# Shaping a minibinder against an Actinoplanes PCC domain-containing protein

An arginine stands out among the small polar and hydrophobic residues at this site on the target, a PCC domain-containing protein from Actinoplanes. An 88-residue minibinder is modelled against it. All structures and outcomes here are computed rather than measured, so gains and losses are predictions.

Target sequence: MDIESDGSRIFVRVDRGEDVVATVRLAVERLDLSAAVVTSGVGMVQAAELGSAAGGGKRSFPGLLDLSSLSGSVLRRHGTQVARLQAVLNDARNRTVGGRLIAARCHGVVGVLLAAVDLSMDVSEPPR

Starting binder: SNKYPAILILVSDDFADVDIIITPDGLTIQKYASNLTEEQKEAIEKVVEKIEKKFEGKGSKDLTEEDVEELKDLAKELYDLLQKIKNQ

The binder's first strand pairs, backbone to backbone, with target residues D118 to V123. On its second strand, D17 and D19 form salt bridges with that arginine, the target's R84. Each design applies swaps to the running best, initially this starting binder, and only swaps from a predicted gain are carried forward.

## The paired strand and its neighbours

What does A6V/L8I/T23I/K76Q do?

Prediction: A loss, with no reliable placement of the binder. On the first strand, A6 lay against target V37, and L8 against target S73 and V117; the other positions only grazed the target. Side chains that branch near the backbone may fit poorly here, but no swap is tested alone.

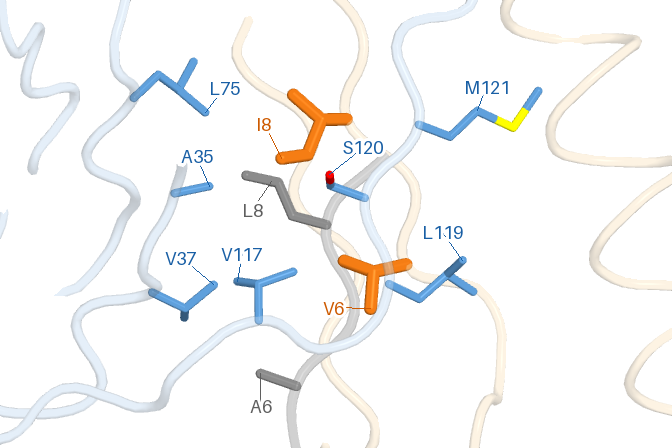
L8I and A6V laid onto the earlier pose near target V37, V117 and L119, with old side chains gray, new ones orange and target residues blue. Only one of the repeated predictions is pictured each time, with dashes for its possible hydrogen bonds; the text counts only contacts that most of the models share.

How does L10V/Q30I/K72N/K76M fare?

Prediction: Essentially no change. Binder V10 keeps leucine's contact with target L75. On the third strand, I30 settles against target S71 and Q86, while the second helix's M76 reaches target M121 and V123. Binder Y32, however, loses its hydrogen bond to target Q86.

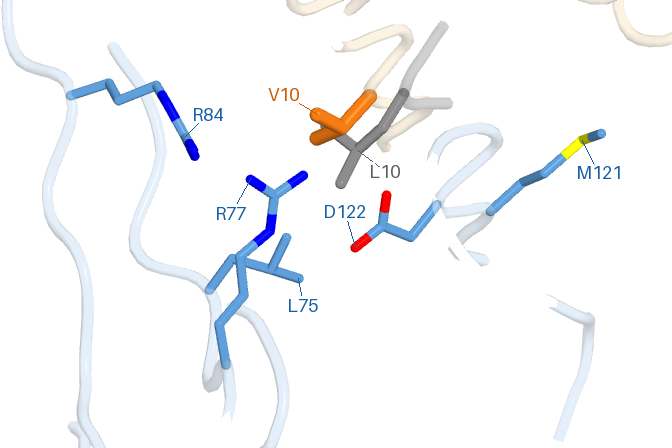
L10V beside target L75, R84 and D122.

What comes of P5N/I9M/D19H/Y79F?

Prediction: A gain, making this the running best. In the binder's opening loop, proline merely rested on target S8, whereas N5 hydrogen-bonds to the backbone of target S8 and A116. Binder H19 trades the salt bridge for packing against target R84 and a hydrogen bond to target S73. Binder M9 and F79 keep their predecessors' partners, so the new hydrogen bonds are a plausible cause.

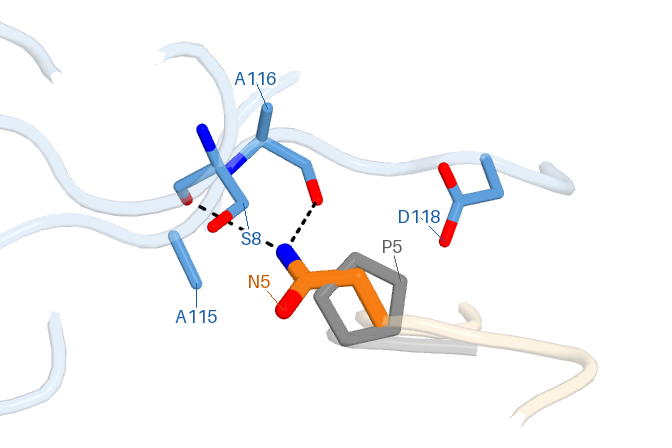
P5N near target S8, A116 and D118.

What follows from L8A/D17Y/V68D/F79Y?

Prediction: This design is a loss, and its pose is uncertain. Alanine shortens the side chain that met target V117, tyrosine removes a charge facing target R84, and aspartate puts a charge near target L119. Any of these could contribute.

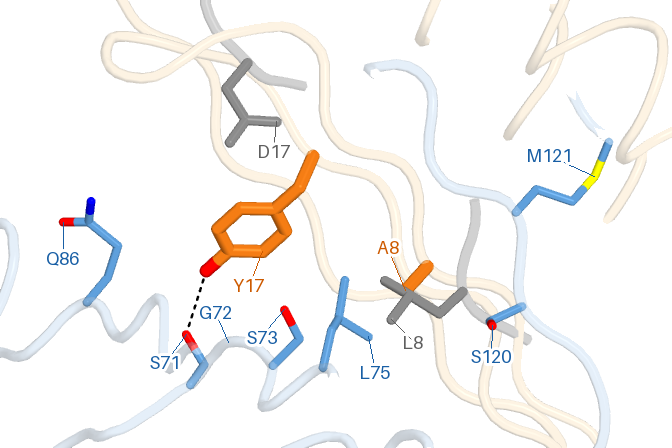
L8A and D17Y with target S73, L75 and Q86.

How about N5K/L10D/T23Y?

Prediction: A loss, again without a dependable pose. Binder L10 lay against target L75 and D122, so aspartate there may give up packing and repel the target's acid. Lysine also replaces the hydrogen-bonding amide of binder N5.

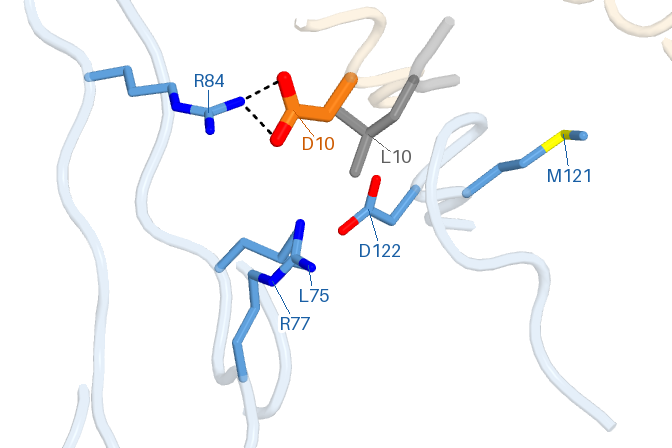
L10D near target L75, R84 and D122.

Where does A6R/D17N/K72Q lead?

Prediction: It comes out about level. The binder shifts, its R6 reaching target A115 and pairing with the backbone of target L119, while its N5 lets go of target S8 and A116. Binder N17 gives up the salt bridge to target R84, which is therefore either dispensable here or compensated.

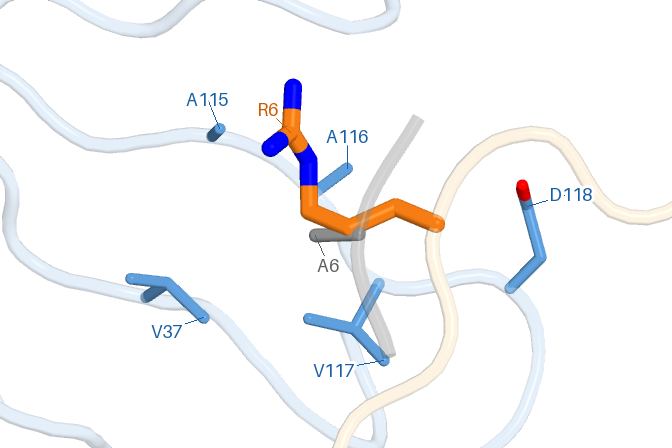
A6R beside target A115, V117 and D118.

What happens with L8R/L10I/D17Q/I21V?

Prediction: The result is a loss. Binder R8 forms a salt bridge with target D122 and hydrogen-bonds to target S73 and S120. But binder I10 no longer meets target L75, binder Q17 only brushes target R84, and binder H19 loses its hold on target S73 and R84. These costs seem to outweigh the additions.

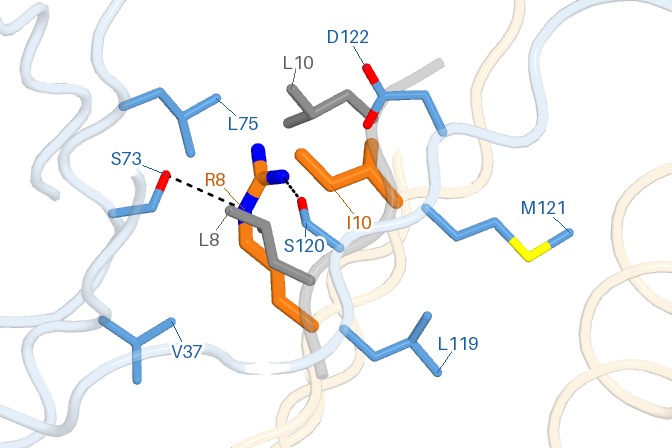
L8R and L10I among target S73, L75, S120 and D122.

## The flanking loop, helix and outer strands

What is the effect of Y4N/L8I/D17W/Q30L?

Prediction: A large loss, leaving no trustworthy pose. Previously, loop residue Y4 leaned on target L119, binder Q30 hydrogen-bonded to target S71, and binder D17 paired with target R84. The swaps remove the ring, amide and charge involved, and also reshape binder position 8.

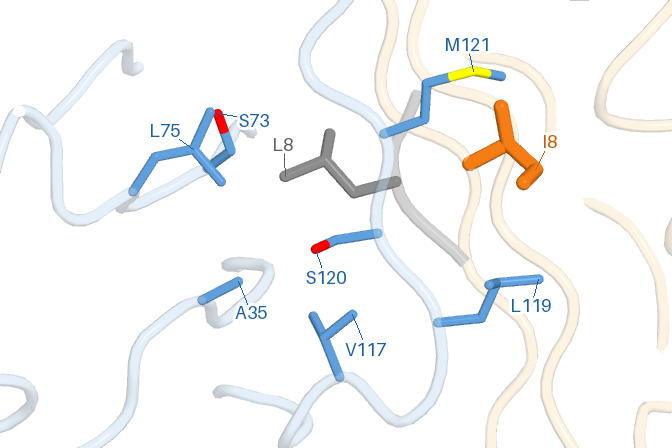
L8I near target S73, L75 and V117.

How does I21V/V68E/F79L compare?

Prediction: The loss is large, and the binder cannot be placed with confidence. On the second strand, I21 touched target V37 and G72; on the second helix, F79 covered target V123 and S124. Smaller side chains may leave gaps, and glutamate may suit the surroundings of target L119 poorly.

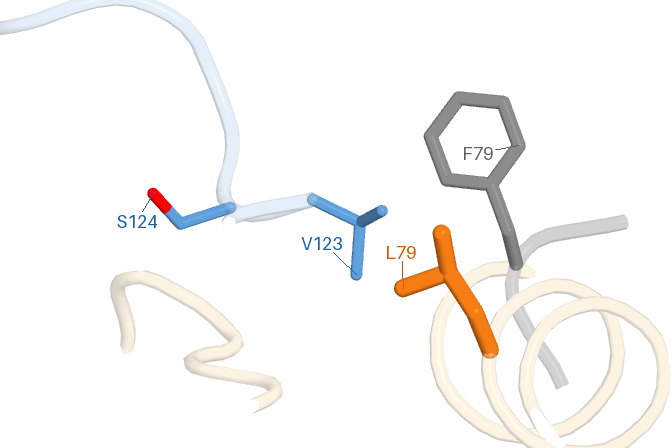
F79L beside target V123 and S124.

What about N5K/M9V/I21L?

Prediction: A loss, with the pose unresolved. Lysine may fail to reproduce binder N5's hydrogen bonds, while the other swaps reshape side chains facing target M121 and V37. Both designs with N5K lose, but neither isolates it.

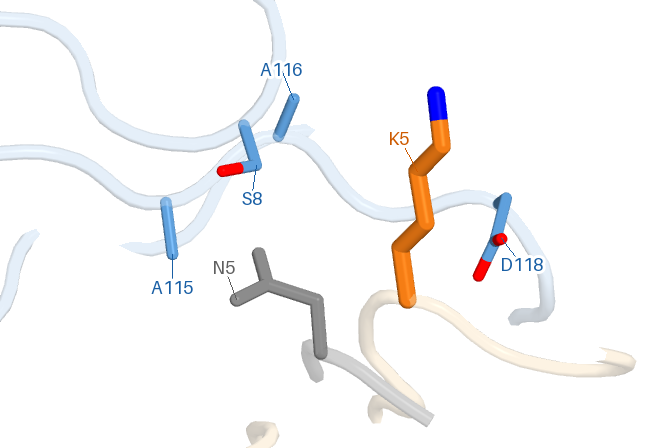
N5K near target S8, A116 and D118.

## The sheet face around target S73, R84 and D122

What does A6M/L10R/Y32F bring?

Prediction: A large gain, and a new running best. In a shifted pose, binder R10 keeps leucine's packing against target L75, forms a salt bridge with target D122, and hydrogen-bonds to target S73 and the backbone of V82. Arginine's long stem and charged tip appear well matched to this partly oily, partly polar patch. Binder M6 spans target V37, A115 and V117, where alanine reached only V117. Binder F32 still touches target Q86, without tyrosine's hydrogen bond. The credit belongs to the swaps as a set.

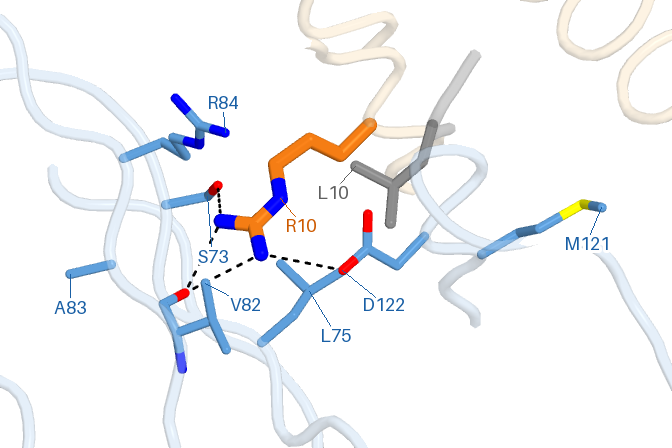
L10R among target S73, L75, V82 and D122.

How does I7Y/H19N/F32Y/K72E turn out?

Prediction: It is a large loss. Binder N19 keeps the hydrogen bond to target S73 but lacks the histidine ring's packing against target G72 and S73, and binder V68 parts from target L119. The other swapped positions keep their partners, and binder Y32 adds a hydrogen bond to target S71, so the contacts hardly explain the size of the drop.

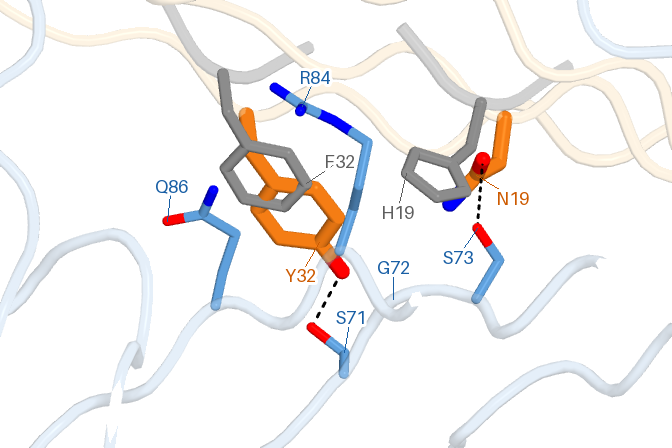
H19N and F32Y near target S71, S73 and Q86.

What results from M6A/R10S/D17Q?

Prediction: A large loss. Binder S10 retains backbone pairing but none of arginine's side-chain contacts. Binder A6 falls short of target V37 and A115, and binder Q17 forms no salt bridge with target R84. This suggests that the long first-strand side chains add much beyond pairing, though the acid is removed too.

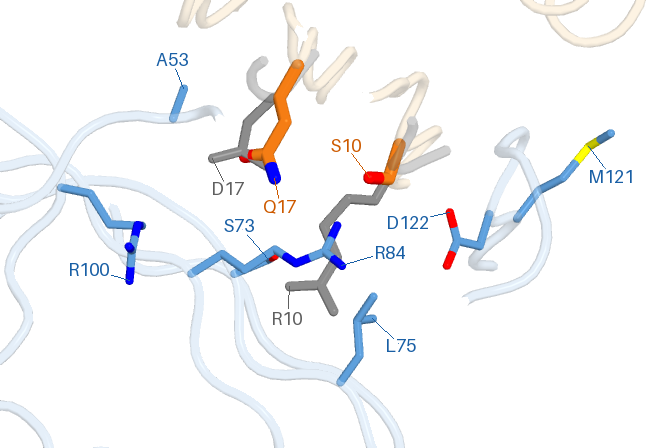
R10S and D17Q with target S73, R84 and D122.

What does F15A/D17S/A75V change?

Prediction: The swaps produce a large loss. Loop residue F15 rested on target A54, while alanine finds no lasting partner, and binder S17 forfeits the salt bridge to target R84. New packing between binder V75 and target V123 apparently cannot compensate.

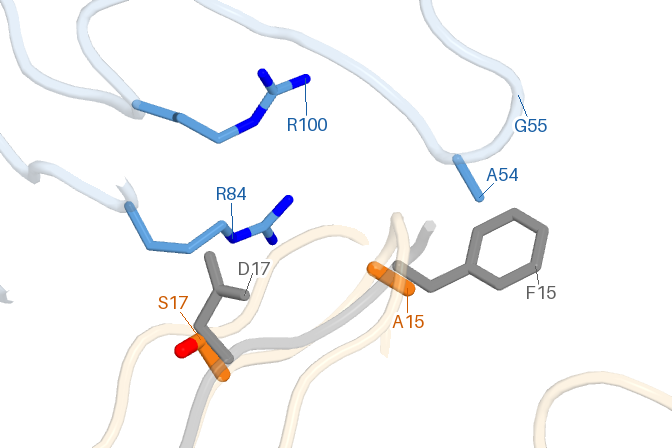
D17S and F15A near target A54, R84 and R100.

And I7R/D13N/F32V?

Prediction: A large loss here too. Binder position 13 exchanges a backbone hydrogen bond to target R84 for contact with target E125. Binder R7 and V32 keep their neighbours, but target L119 loses its pairing with binder M6 and its contact with binder V68. The paired strand may be loosening.

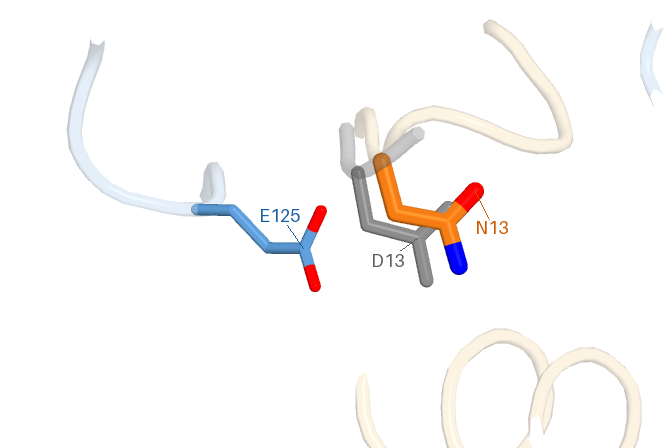
D13N beside target E125.

Where does R10H/I22N/S34G land?

Prediction: At a large loss. The pose moves, and binder H10 lacks both the salt bridge to target D122 and the pairing with target M121 and V123; histidine is probably too short and too weakly charged to replace arginine. Binder G34 drops serine's hydrogen bond to the backbone of target A54. Binder position 22 has no stable target contact either way, so any effect there may come through the fold.

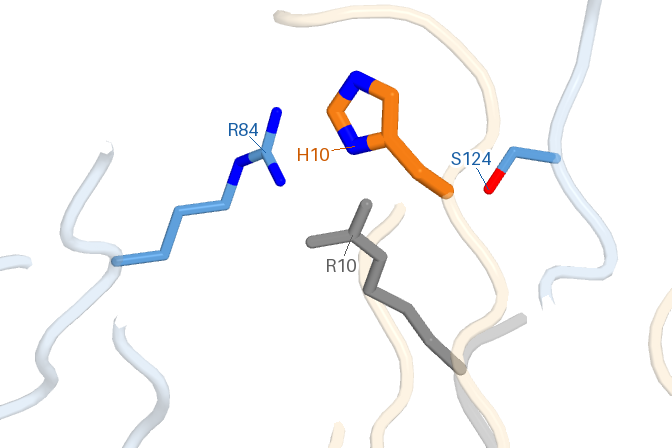
R10H near target R84 and S124, with the old binder laid onto the new pose.

## The whole interface

The best design combines P5N/I9M/D19H/Y79F with A6M/L10R/Y32F. It shows a large predicted gain over the start, with a confidently modelled interface.

Final binder: SNKYNMILMRVSDDFADVHIIITPDGLTIQKFASNLTEEQKEAIEKVVEKIEKKFEGKGSKDLTEEDVEELKDLAKELFDLLQKIKNQ

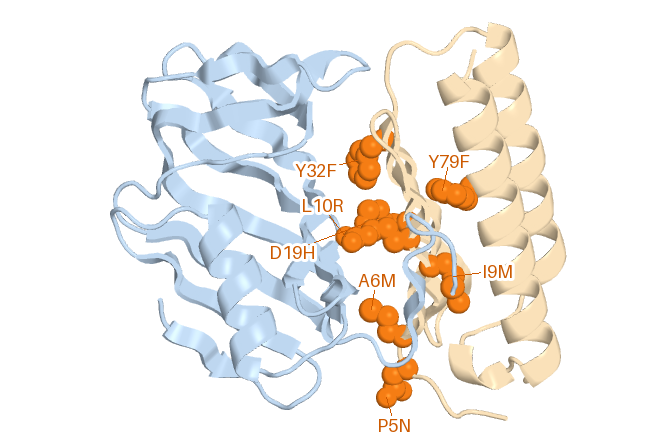
The final complex, with the target pale blue, the binder pale orange and side chains that differ from the start as orange spheres.

The predictions favor a binder strand paired with target D118 to V123. Along it, they favor methionine at position 6 and leucine at 8 against target V37 and V117, hydrophobic residues at 7 and 9 against target L119 and M121, and arginine at 10 reaching target S73 and D122.

Around that strand, the favored binder keeps H19 against target G72 and S73, I21 against target V37, and aromatic rings at positions 4, 15, 32 and 79. Its D17 pairs with target R84, although one design gives that up without a net loss.

The predictions discourage replacing binder L8 or I21, putting a short polar or acidic residue at 10, adding an acid at 68, and trimming the aromatic side chains. Because the swaps come in groups, each of these preferences is an inference.